# A helical minibinder on the sheet of a VOC domain protein

The surface that the binder covers is a stretch of largely hydrophobic β-strands, bordered by loops and a short helical segment, with basic side chains at its margins. It belongs to a VOC domain-containing protein from Actinomycetes. The binder, a 93-residue minibinder, lays its third helix across the strands, while its first two helices meet the edges of the site.

Target sequence: MKVLATLARLYVDDLDRALPALRDLTGREVGKRFGYGDVEVAGIGGFLLVAGTEEALAPFRDVQSTVLVDDLDGLRALLDARGGEIVSGPNRVPTGRNAVVRHPGGVVIEYVEHTA

Starting binder sequence: SSKLAGKKNAPPEEQDKAFDQMAAILKEYEAFQAKIKALIKENGGKAEELKAILDDFADKMGERFSEIAIKAFGGNPHMFLTFVIIALEEVMQ

Computed backbone of the complex, before any changes:
């Protein structure tokens, strides 16, 4: 299992307030902004911003980062060796599978499989 | 307000249809965005008008996208965010 990318999740109240500093920091632009229920989502320079009210963010907020991997099967070996649990998934998505994992120490990561 | 936490995912066949619909909507947006960007290059004096047209399209697309995904994956909000992550080109760079 190879890590292809790591996205830091930023839970914010408003994308337009948060984005100017991140544009300057990363030198990147947001190509797309997506509505999803009561939240709005955008990616910029290795950050995944999720914007909404406290109530709207509640279903997402416990996940601390998103990690793209080439093969989710390696996750079982990691969990067998180090502990932790799959708290959601694995489920089918267009690029492969996803899963949310609670690792030891309170680390909560969403894994997204991206098979070429 | 309505809670997403009580709802179950649709059967696998309906999930597959939802993924296809969401992917089609995203391709539609990307094609329209490319057309608008090209028109702005050719007609720089209309840039604000053309950007407003793209914004309106994106809002309507976002509503369609959310509606499909809530119906298919309403019991698992992470399925939504995963599809959006996949669709965000800049995160794959």
């Amino acid at each position: 299992m190879k890590v292809l990318a790591t996205l830091a999740r930023l839970y914010v109240d408003d994308l337009d307030r948060a984005l100017p500093a991140l544009r300057d920091l990363t030198g990147r632009e947001v190509g797309k902004r997506f509505g999803y229920g009561d939240v709005e989502v955008a990616g910029i320079g290795g950050f995944l911003l999720v914007a909404g009210t406290e109530e709207a963010l509640a279903p997402f907020r416990d996940v601390q980062s998103t990690v793209l991997v080439d093969d989710l099967d390696g996750l079982r070996a990691l969990l067998d060796a180090r502990g932790g649990e799959i708290v959601s998934g694995p489920n089918r998505v267009p690029t492969g599978r996803n899963a949310v994992v609670r690792h030891p120490g309170g680390v909560v990561i969403e894994y997204v499989e991206h098979t070429a | 307000s309505s809670k997403l936490a009580g709802k179950k995912n649709a059967p696998p066949e309906e999930q597959d249809k939802a993924f296809d619909q969401m992917a089609a909507i995203l391709k539609e947006y990307e094609a329209f965005q490319a057309k608008i960007k090209a028109l702005i290059k050719e007609n720089g004096g209309k840039a604000e008008e053309l950007k407003a047209i793209l914004d309106d399209f994106a809002d309507k697309m976002g509503e369609r996208f959310s509606e499909i995904a809530i119906k298919a994956f309403g019991g698992n909000p992470h399925m939504f965010l995963t599809f959006v992550i996949i669709a965000l080109e800049e995160v794959m760079q």

Each variant is compared with the parent sequence, meaning the best design up to that point, and all substitutions are in the binder. The structures are predictions, and every statement about binding is inferred from them without any measurement.

## The target's proline loop and the binder's amino terminus

Changing isoleucine 86 to serine leaves the ranking about the same. In the third helix, Ile86 rests against target Val93, Thr95 and Val112. Serine keeps only Thr95 but forms a hydrogen bond with it, which may offset the lost hydrophobic contact. The parent sequence retains isoleucine.

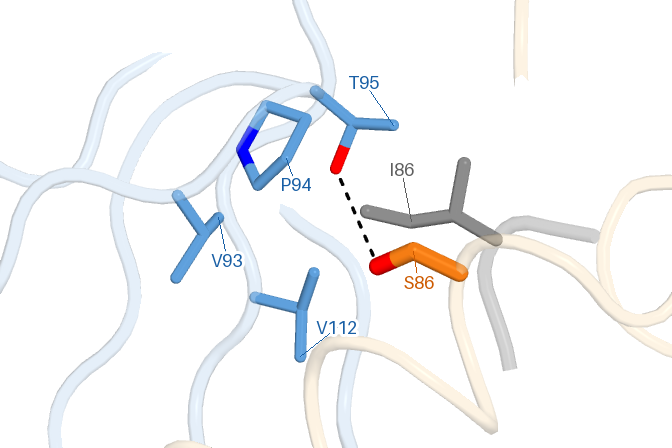
Isoleucine 86 to serine beside target Val93, Thr95 and Val112, with the old side chain in gray, the new one in orange and target residues in blue. The close-ups each come from a single predicted structure, whose polar contacts are dashed; some don't hold up in repeat predictions, and the text doesn't count them.

With phenylalanine 19 changed to isoleucine, the design ranks better. Both side chains reach from the first helix to the target loop of Arg92, Val93 and Pro94. The pose shifts, however, bringing binder Phe83 onto target Thr95 and binder Ile85 onto target Val41, while binder Thr82 loses its hydrogen bond to target Asn98. The smaller residue may let the helices settle more favorably, and it is carried forward.

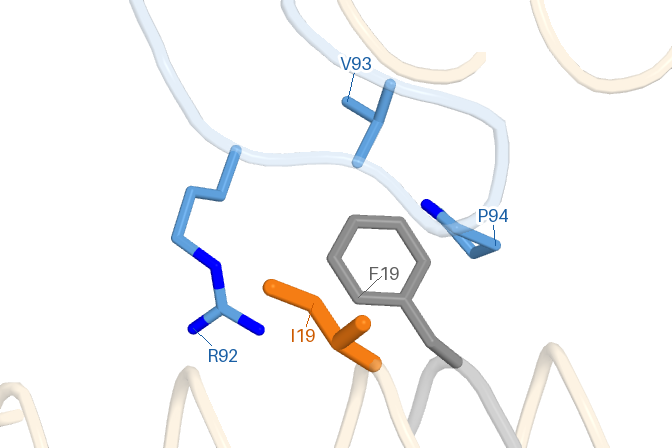
Phenylalanine 19 to isoleucine, with target Arg92, Val93 and Pro94.

The substitution of methionine 79 to isoleucine makes no appreciable difference to the modelled interaction and is not kept. Either residue, early in the third helix, touches target Asn91. A few contacts lapse elsewhere, including those of binder Phe83 with target Val93 and Thr95, at no evident cost.

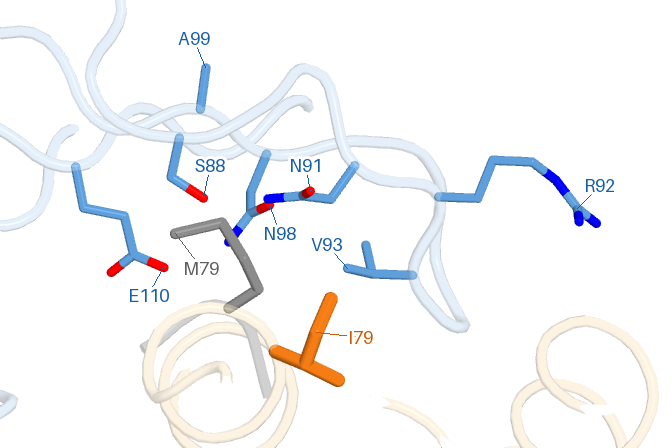
Methionine 79 to isoleucine near target Asn91, Val93 and Asn98.

A variant changing lysine 3 to leucine is about as likely to bind as its parent, by the model. Lys3, in the binder's amino-terminal loop, has no persistent partner, whereas leucine meets target Gly37 and makes a backbone hydrogen bond to target Asp38. These peripheral contacts seem to add little, and lysine stays.

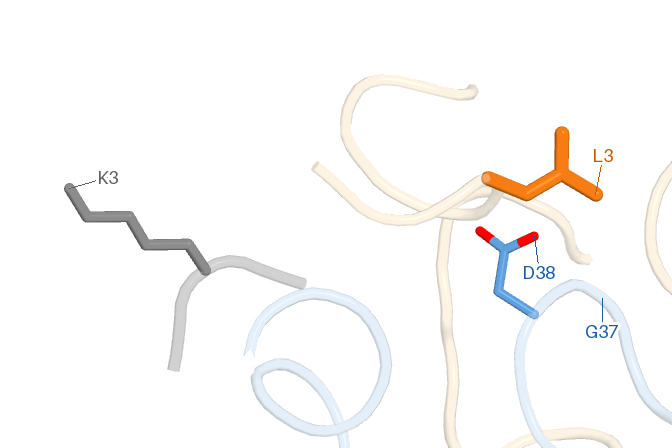
Lysine 3 to leucine by target Gly37 and Asp38, with the old binder overlaid on the new pose.

When phenylalanine 83 is changed to arginine, the modelled interaction gets weaker. The ring projects from the third helix onto target Val93, Pro94 and Thr95, but arginine finds no lasting contact. A flexible, charged side chain is probably a poor cover for this mostly nonpolar patch, and the parent sequence stands.

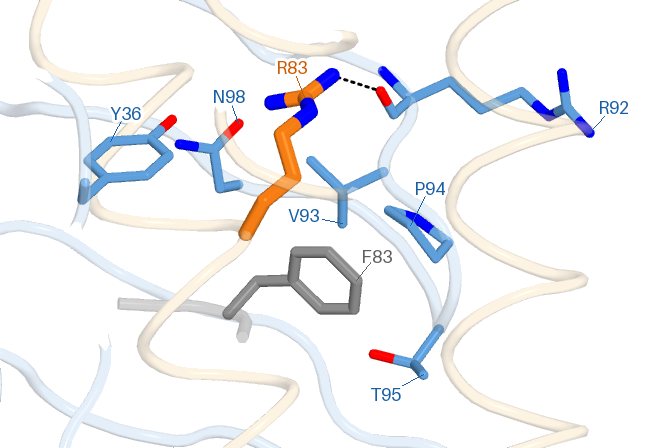
Phenylalanine 83 to arginine, with target Val93, Pro94 and Thr95.

## The aromatic edge and the floor of the sheet

Together, glycine 62 to tyrosine and alanine 87 to phenylalanine make the design more likely to bind, by the model. Gly62 in the binder's second helix only grazes target Phe34 and Gly35; tyrosine lies against both and hydrogen-bonds to the Gly35 backbone. In the third helix, Ala87 scarcely reaches target Thr95, while phenylalanine meets target Phe34 in a shifted pose. The rings plausibly fill vacant space at this edge, though their contributions cannot be separated. Both enter the parent sequence.

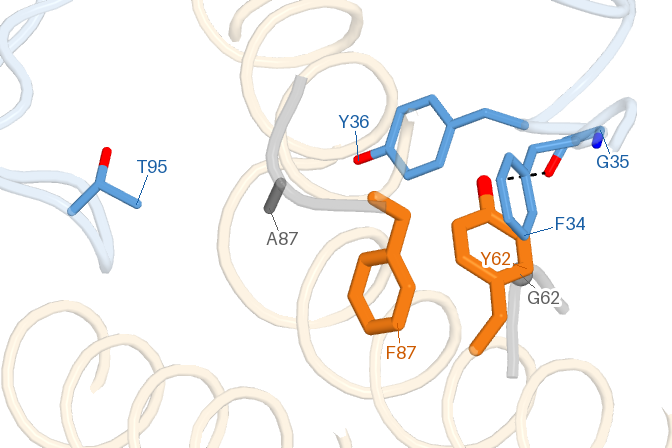
Glycine 62 to tyrosine and alanine 87 to phenylalanine, with target Phe34, Gly35, Tyr36 and Thr95.

Isoleucine 85 to glycine ranks worse and is set aside. Binder Ile85 sits on target Leu48 and Thr66 in the sheet. Glycine gives up both for a backbone hydrogen bond to target His114, and as the pose moves, binder Tyr62 loses target Gly35. Lost packing and glycine's low helix propensity may both contribute.

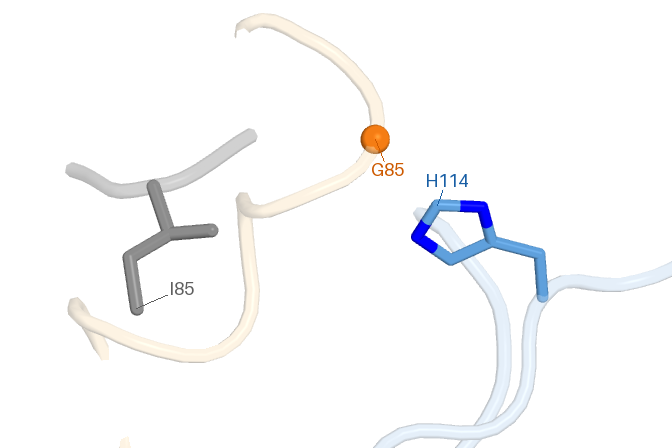
Isoleucine 85 to glycine near target His114, with the old binder superimposed on the new pose.

Changing methionine 79 to serine makes the modelled interaction much weaker. Serine replaces packing against target Asn91 with a hydrogen bond, but the binder shifts and its Tyr62 again parts from target Gly35. Since isoleucine is tolerated here, the position appears to need nonpolar bulk more than methionine specifically. Met79 is retained.

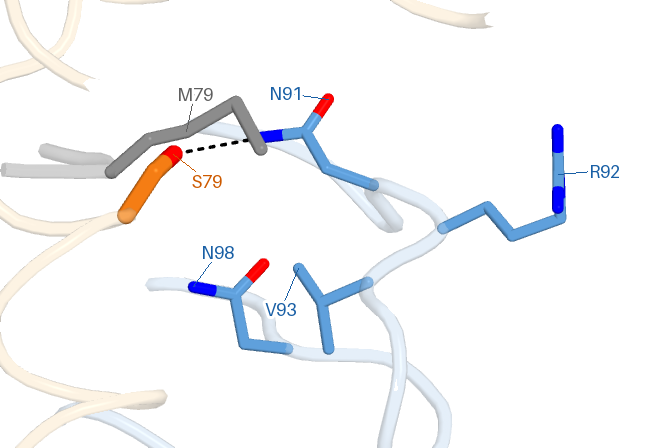
Methionine 79 to serine among target Asn91, Arg92, Val93 and Asn98.

With leucine 81 changed to lysine, the design is far less likely to bind, by the model. Binder Leu81 contacts target Val50 and Phe60. Lysine keeps Phe60 but brings its positive charge close to target Arg9. Repulsion in a hydrophobic setting is the likely penalty, and leucine remains.

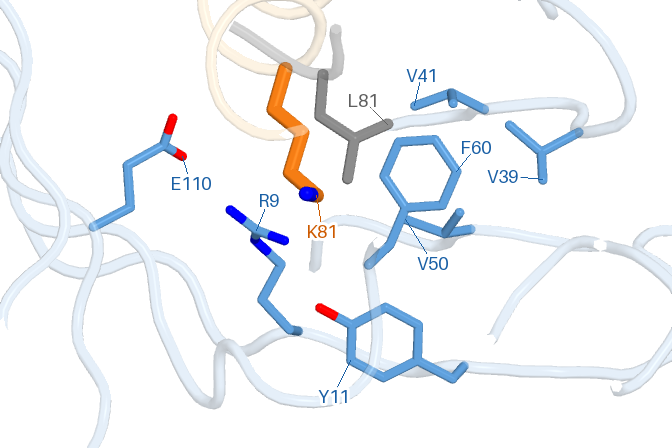
Leucine 81 to lysine, with target Arg9, Val50 and Phe60.

The neighboring substitution, phenylalanine 80 to leucine, ranks far better and is carried forward. Phenylalanine touches target Tyr36 and Phe60, and leucine only Tyr36. Binder Ser66, Ala69 and Ile70 lose contact with that tyrosine, while binder Pro77 gains a backbone hydrogen bond to it and binder His78 reaches target Pro59 and Phe60. The smaller side chain may allow the start of the third helix to seat more closely.

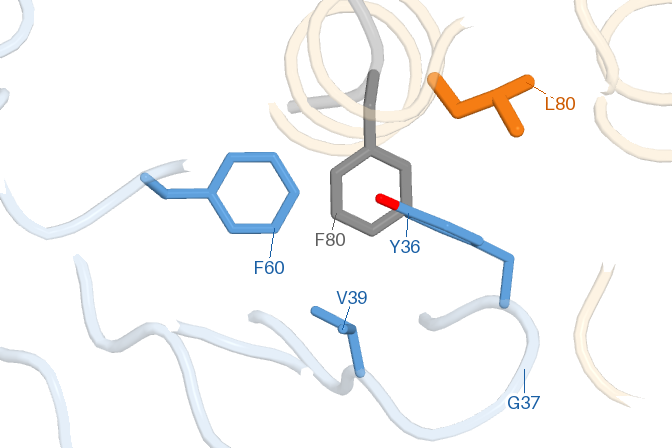
Phenylalanine 80 to leucine, with target Tyr36, Val39 and Phe60.

Combining leucine 81 to methionine with isoleucine 85 to tyrosine gives a much weaker modelled interaction. Methionine adds target Val50 to the existing Phe60 contact, and tyrosine adds target Thr66 to Leu48. Yet binder Asp16 loses its salt bridge to target Arg92, and binder Pro77 its hydrogen bond to target Tyr36. Longer side chains may disturb the seating of the helix, but neither can be blamed alone, and neither is kept.

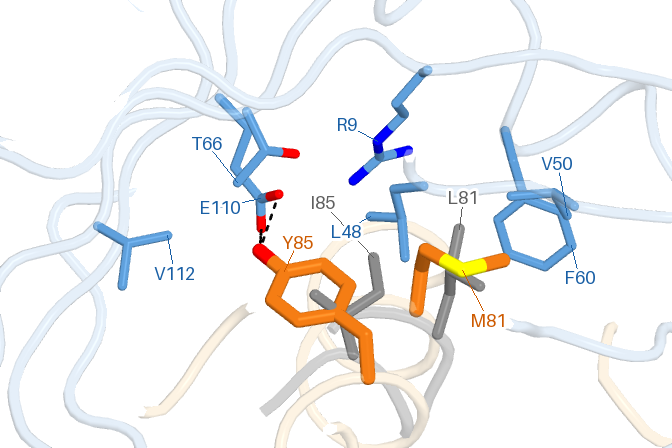
Leucine 81 to methionine and isoleucine 85 to tyrosine over target Leu48, Val50, Phe60 and Thr66.

## The periphery and the neighborhood of target Lys32

Lysine 3 to serine has essentially no effect on rank. Neither residue holds a contact with the target from this binder loop, and the parent sequence is unchanged.

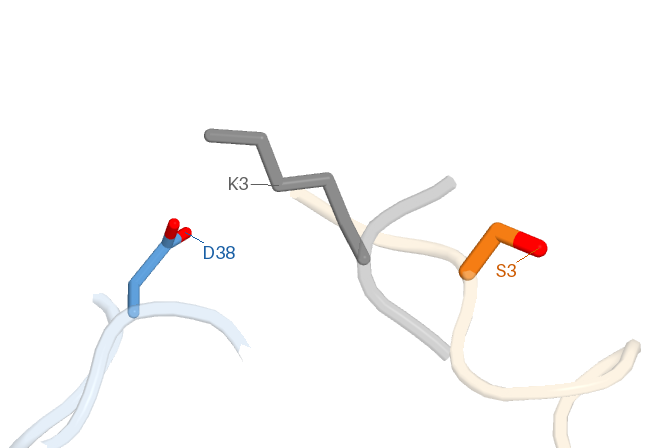
Lysine 3 to serine, with target Asp38.

The modelled interaction holds steady when valine 84 is changed to serine. Valine, in the third helix, nestles against target Phe34, Tyr36 and Val41, which serine merely brushes. The contacts do not explain why this loss is tolerated. Valine stays.

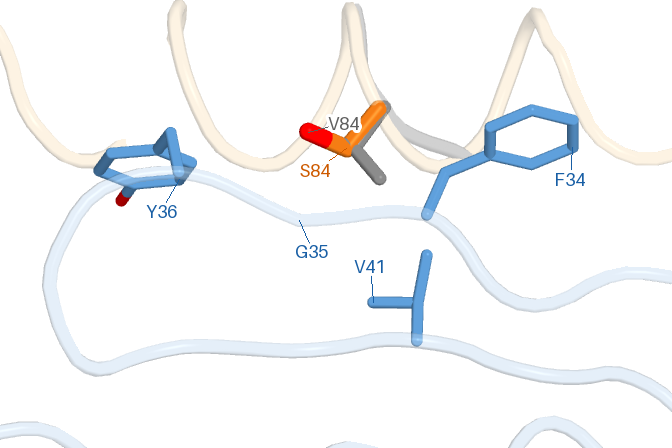
Valine 84 to serine beside target Phe34, Gly35, Tyr36 and Val41.

Aspartate 55 to asparagine ranks level with the parent sequence and is not adopted. On the second helix, a salt bridge to target Lys32 becomes a hydrogen bond to the same residue, suggesting that a neutral polar partner suffices.

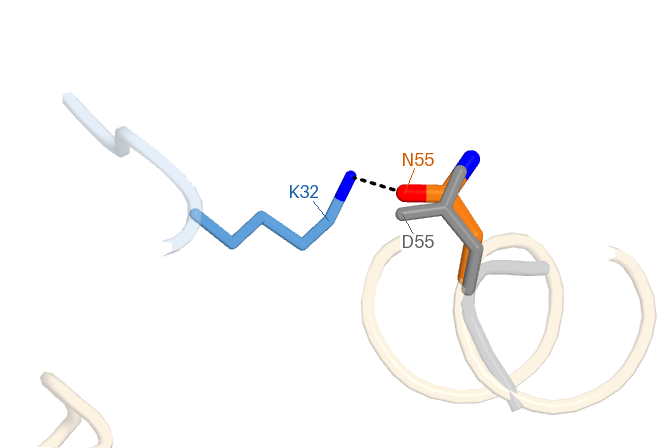
Aspartate 55 to asparagine, with target Lys32.

Changing lysine 3 to arginine leaves binding about as likely, by the model. The charge is conserved and neither side chain engages the target consistently. Lysine is again retained.

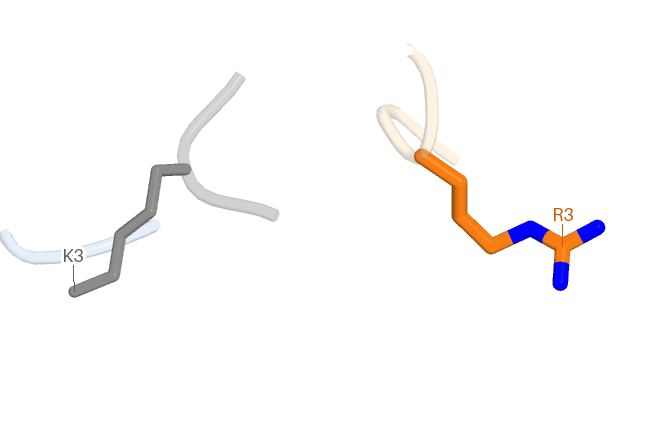
Lysine 3 to arginine, with the old binder overlaid on the new pose and no target residue near enough to draw.

## The distal turns of the third helix

The variant with valine 91 changed to leucine ranks about the same as its parent. Valine touches target Leu68, whereas leucine meets target Lys32 and Phe34. The exchange appears even and is not carried forward.

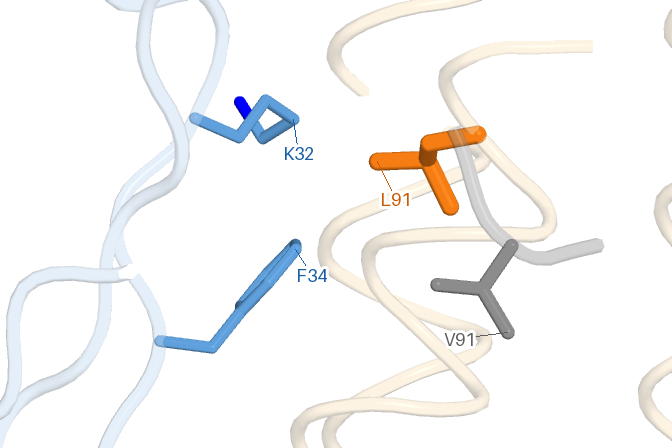
Valine 91 to leucine near target Lys32 and Phe34, with the old binder superimposed on the new pose.

Leucine 88 to proline leaves the design far less likely to bind, by the model. Leucine covers target Val41 and Ala42, while proline has no stable contact and the pose shifts. Lacking a backbone amide hydrogen, proline probably distorts the helix as well as removing that packing. The parent sequence keeps leucine.

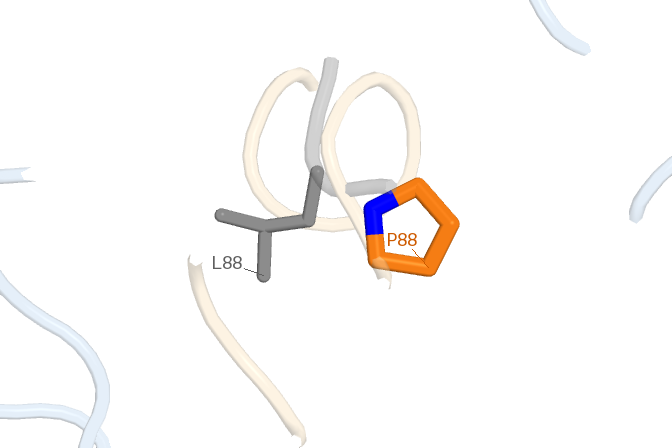
Leucine 88 to proline, with the old binder overlaid on the new pose and no target residue within drawing range.

On changing glutamate 89 to tyrosine, the modelled interaction gets stronger. Glutamate has no regular partner in the parent, but tyrosine lies against target Ala5, Leu68 and His114. Binder Glu90 also gains a hydrogen bond to that histidine. The ring seems to extend the interface over more of the sheet, and it joins the parent sequence.

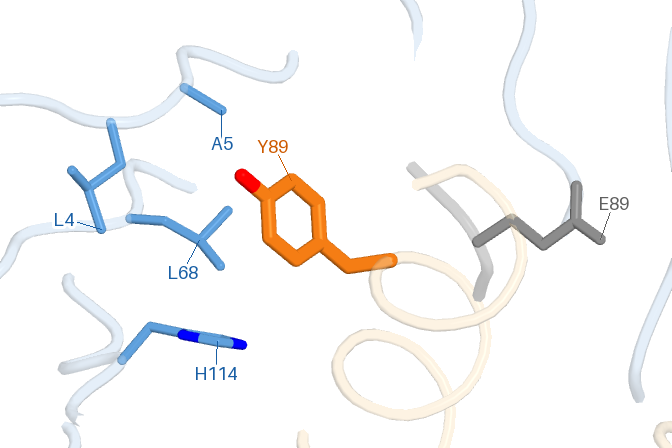
Glutamate 89 to tyrosine, with target Leu4, Ala5, Leu68 and His114.

Isoleucine 85 to leucine brings no real change in rank. Leucine preserves the contact with target Leu48 and adds target Thr66, while binder His78 loses its hold on target Pro59. Either aliphatic isomer appears to fit, and isoleucine stays.

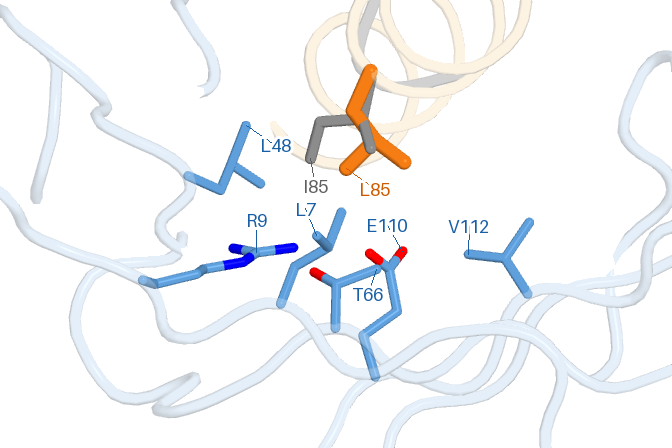
Isoleucine 85 to leucine among target Leu7, Leu48, Thr66 and Val112.

## The interface as a whole

The best design is the variant that introduces Tyr89, and it also carries Ile19, Tyr62, Leu80 and Phe87. It ranks far better than the starting design, and its interface is predicted with confidence.

Final binder sequence: SSKLAGKKNAPPEEQDKAIDQMAAILKEYEAFQAKIKALIKENGGKAEELKAILDDFADKMYERFSEIAIKAFGGNPHMLLTFVIIFLYEVMQ

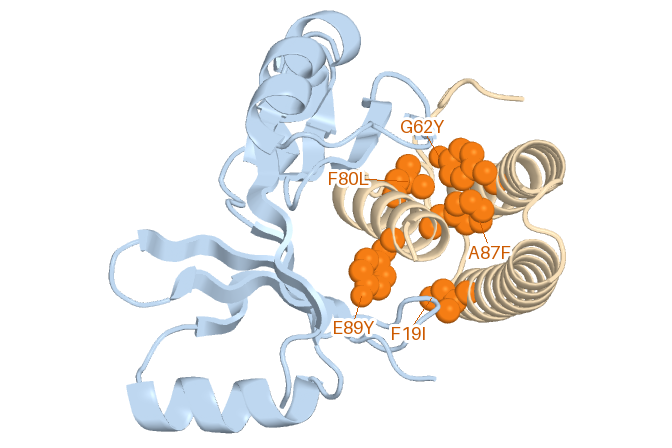
The final complex, with the target in pale blue, the binder in pale orange and side chains that differ from the start as orange spheres.

The predictions favor an unbroken third helix with a hydrophobic face fitted to the sheet. Medium-sized aliphatic residues suit the center: binder Leu81 on target Val50 and Phe60, isoleucine or leucine at binder position 85 on target Leu48, and binder Leu88 on target Val41 and Ala42. The target loop from Asn91 to Pro94 is best met by methionine or isoleucine at binder position 79 and phenylalanine at 83. At binder positions 19 and 80, isoleucine and leucine respectively are preferred to phenylalanine.

Aromatic residues are favored at the margins, with the binder pair Tyr62 and Phe87 around target Phe34, and binder Tyr89 by target Leu68 and His114. Polar contacts accompany this packing, including binder Asp16 with target Arg92 and binder Thr82 with target Asn98 and Glu110, although no variant tests them directly. Binder positions 3, 55, 84, 86 and 91 tolerate the substitutions tried.

The predictions disfavor positive charge at binder positions 81 and 83, very small residues at 79 and 85, proline at 88, and the pairing of methionine at 81 with tyrosine at 85.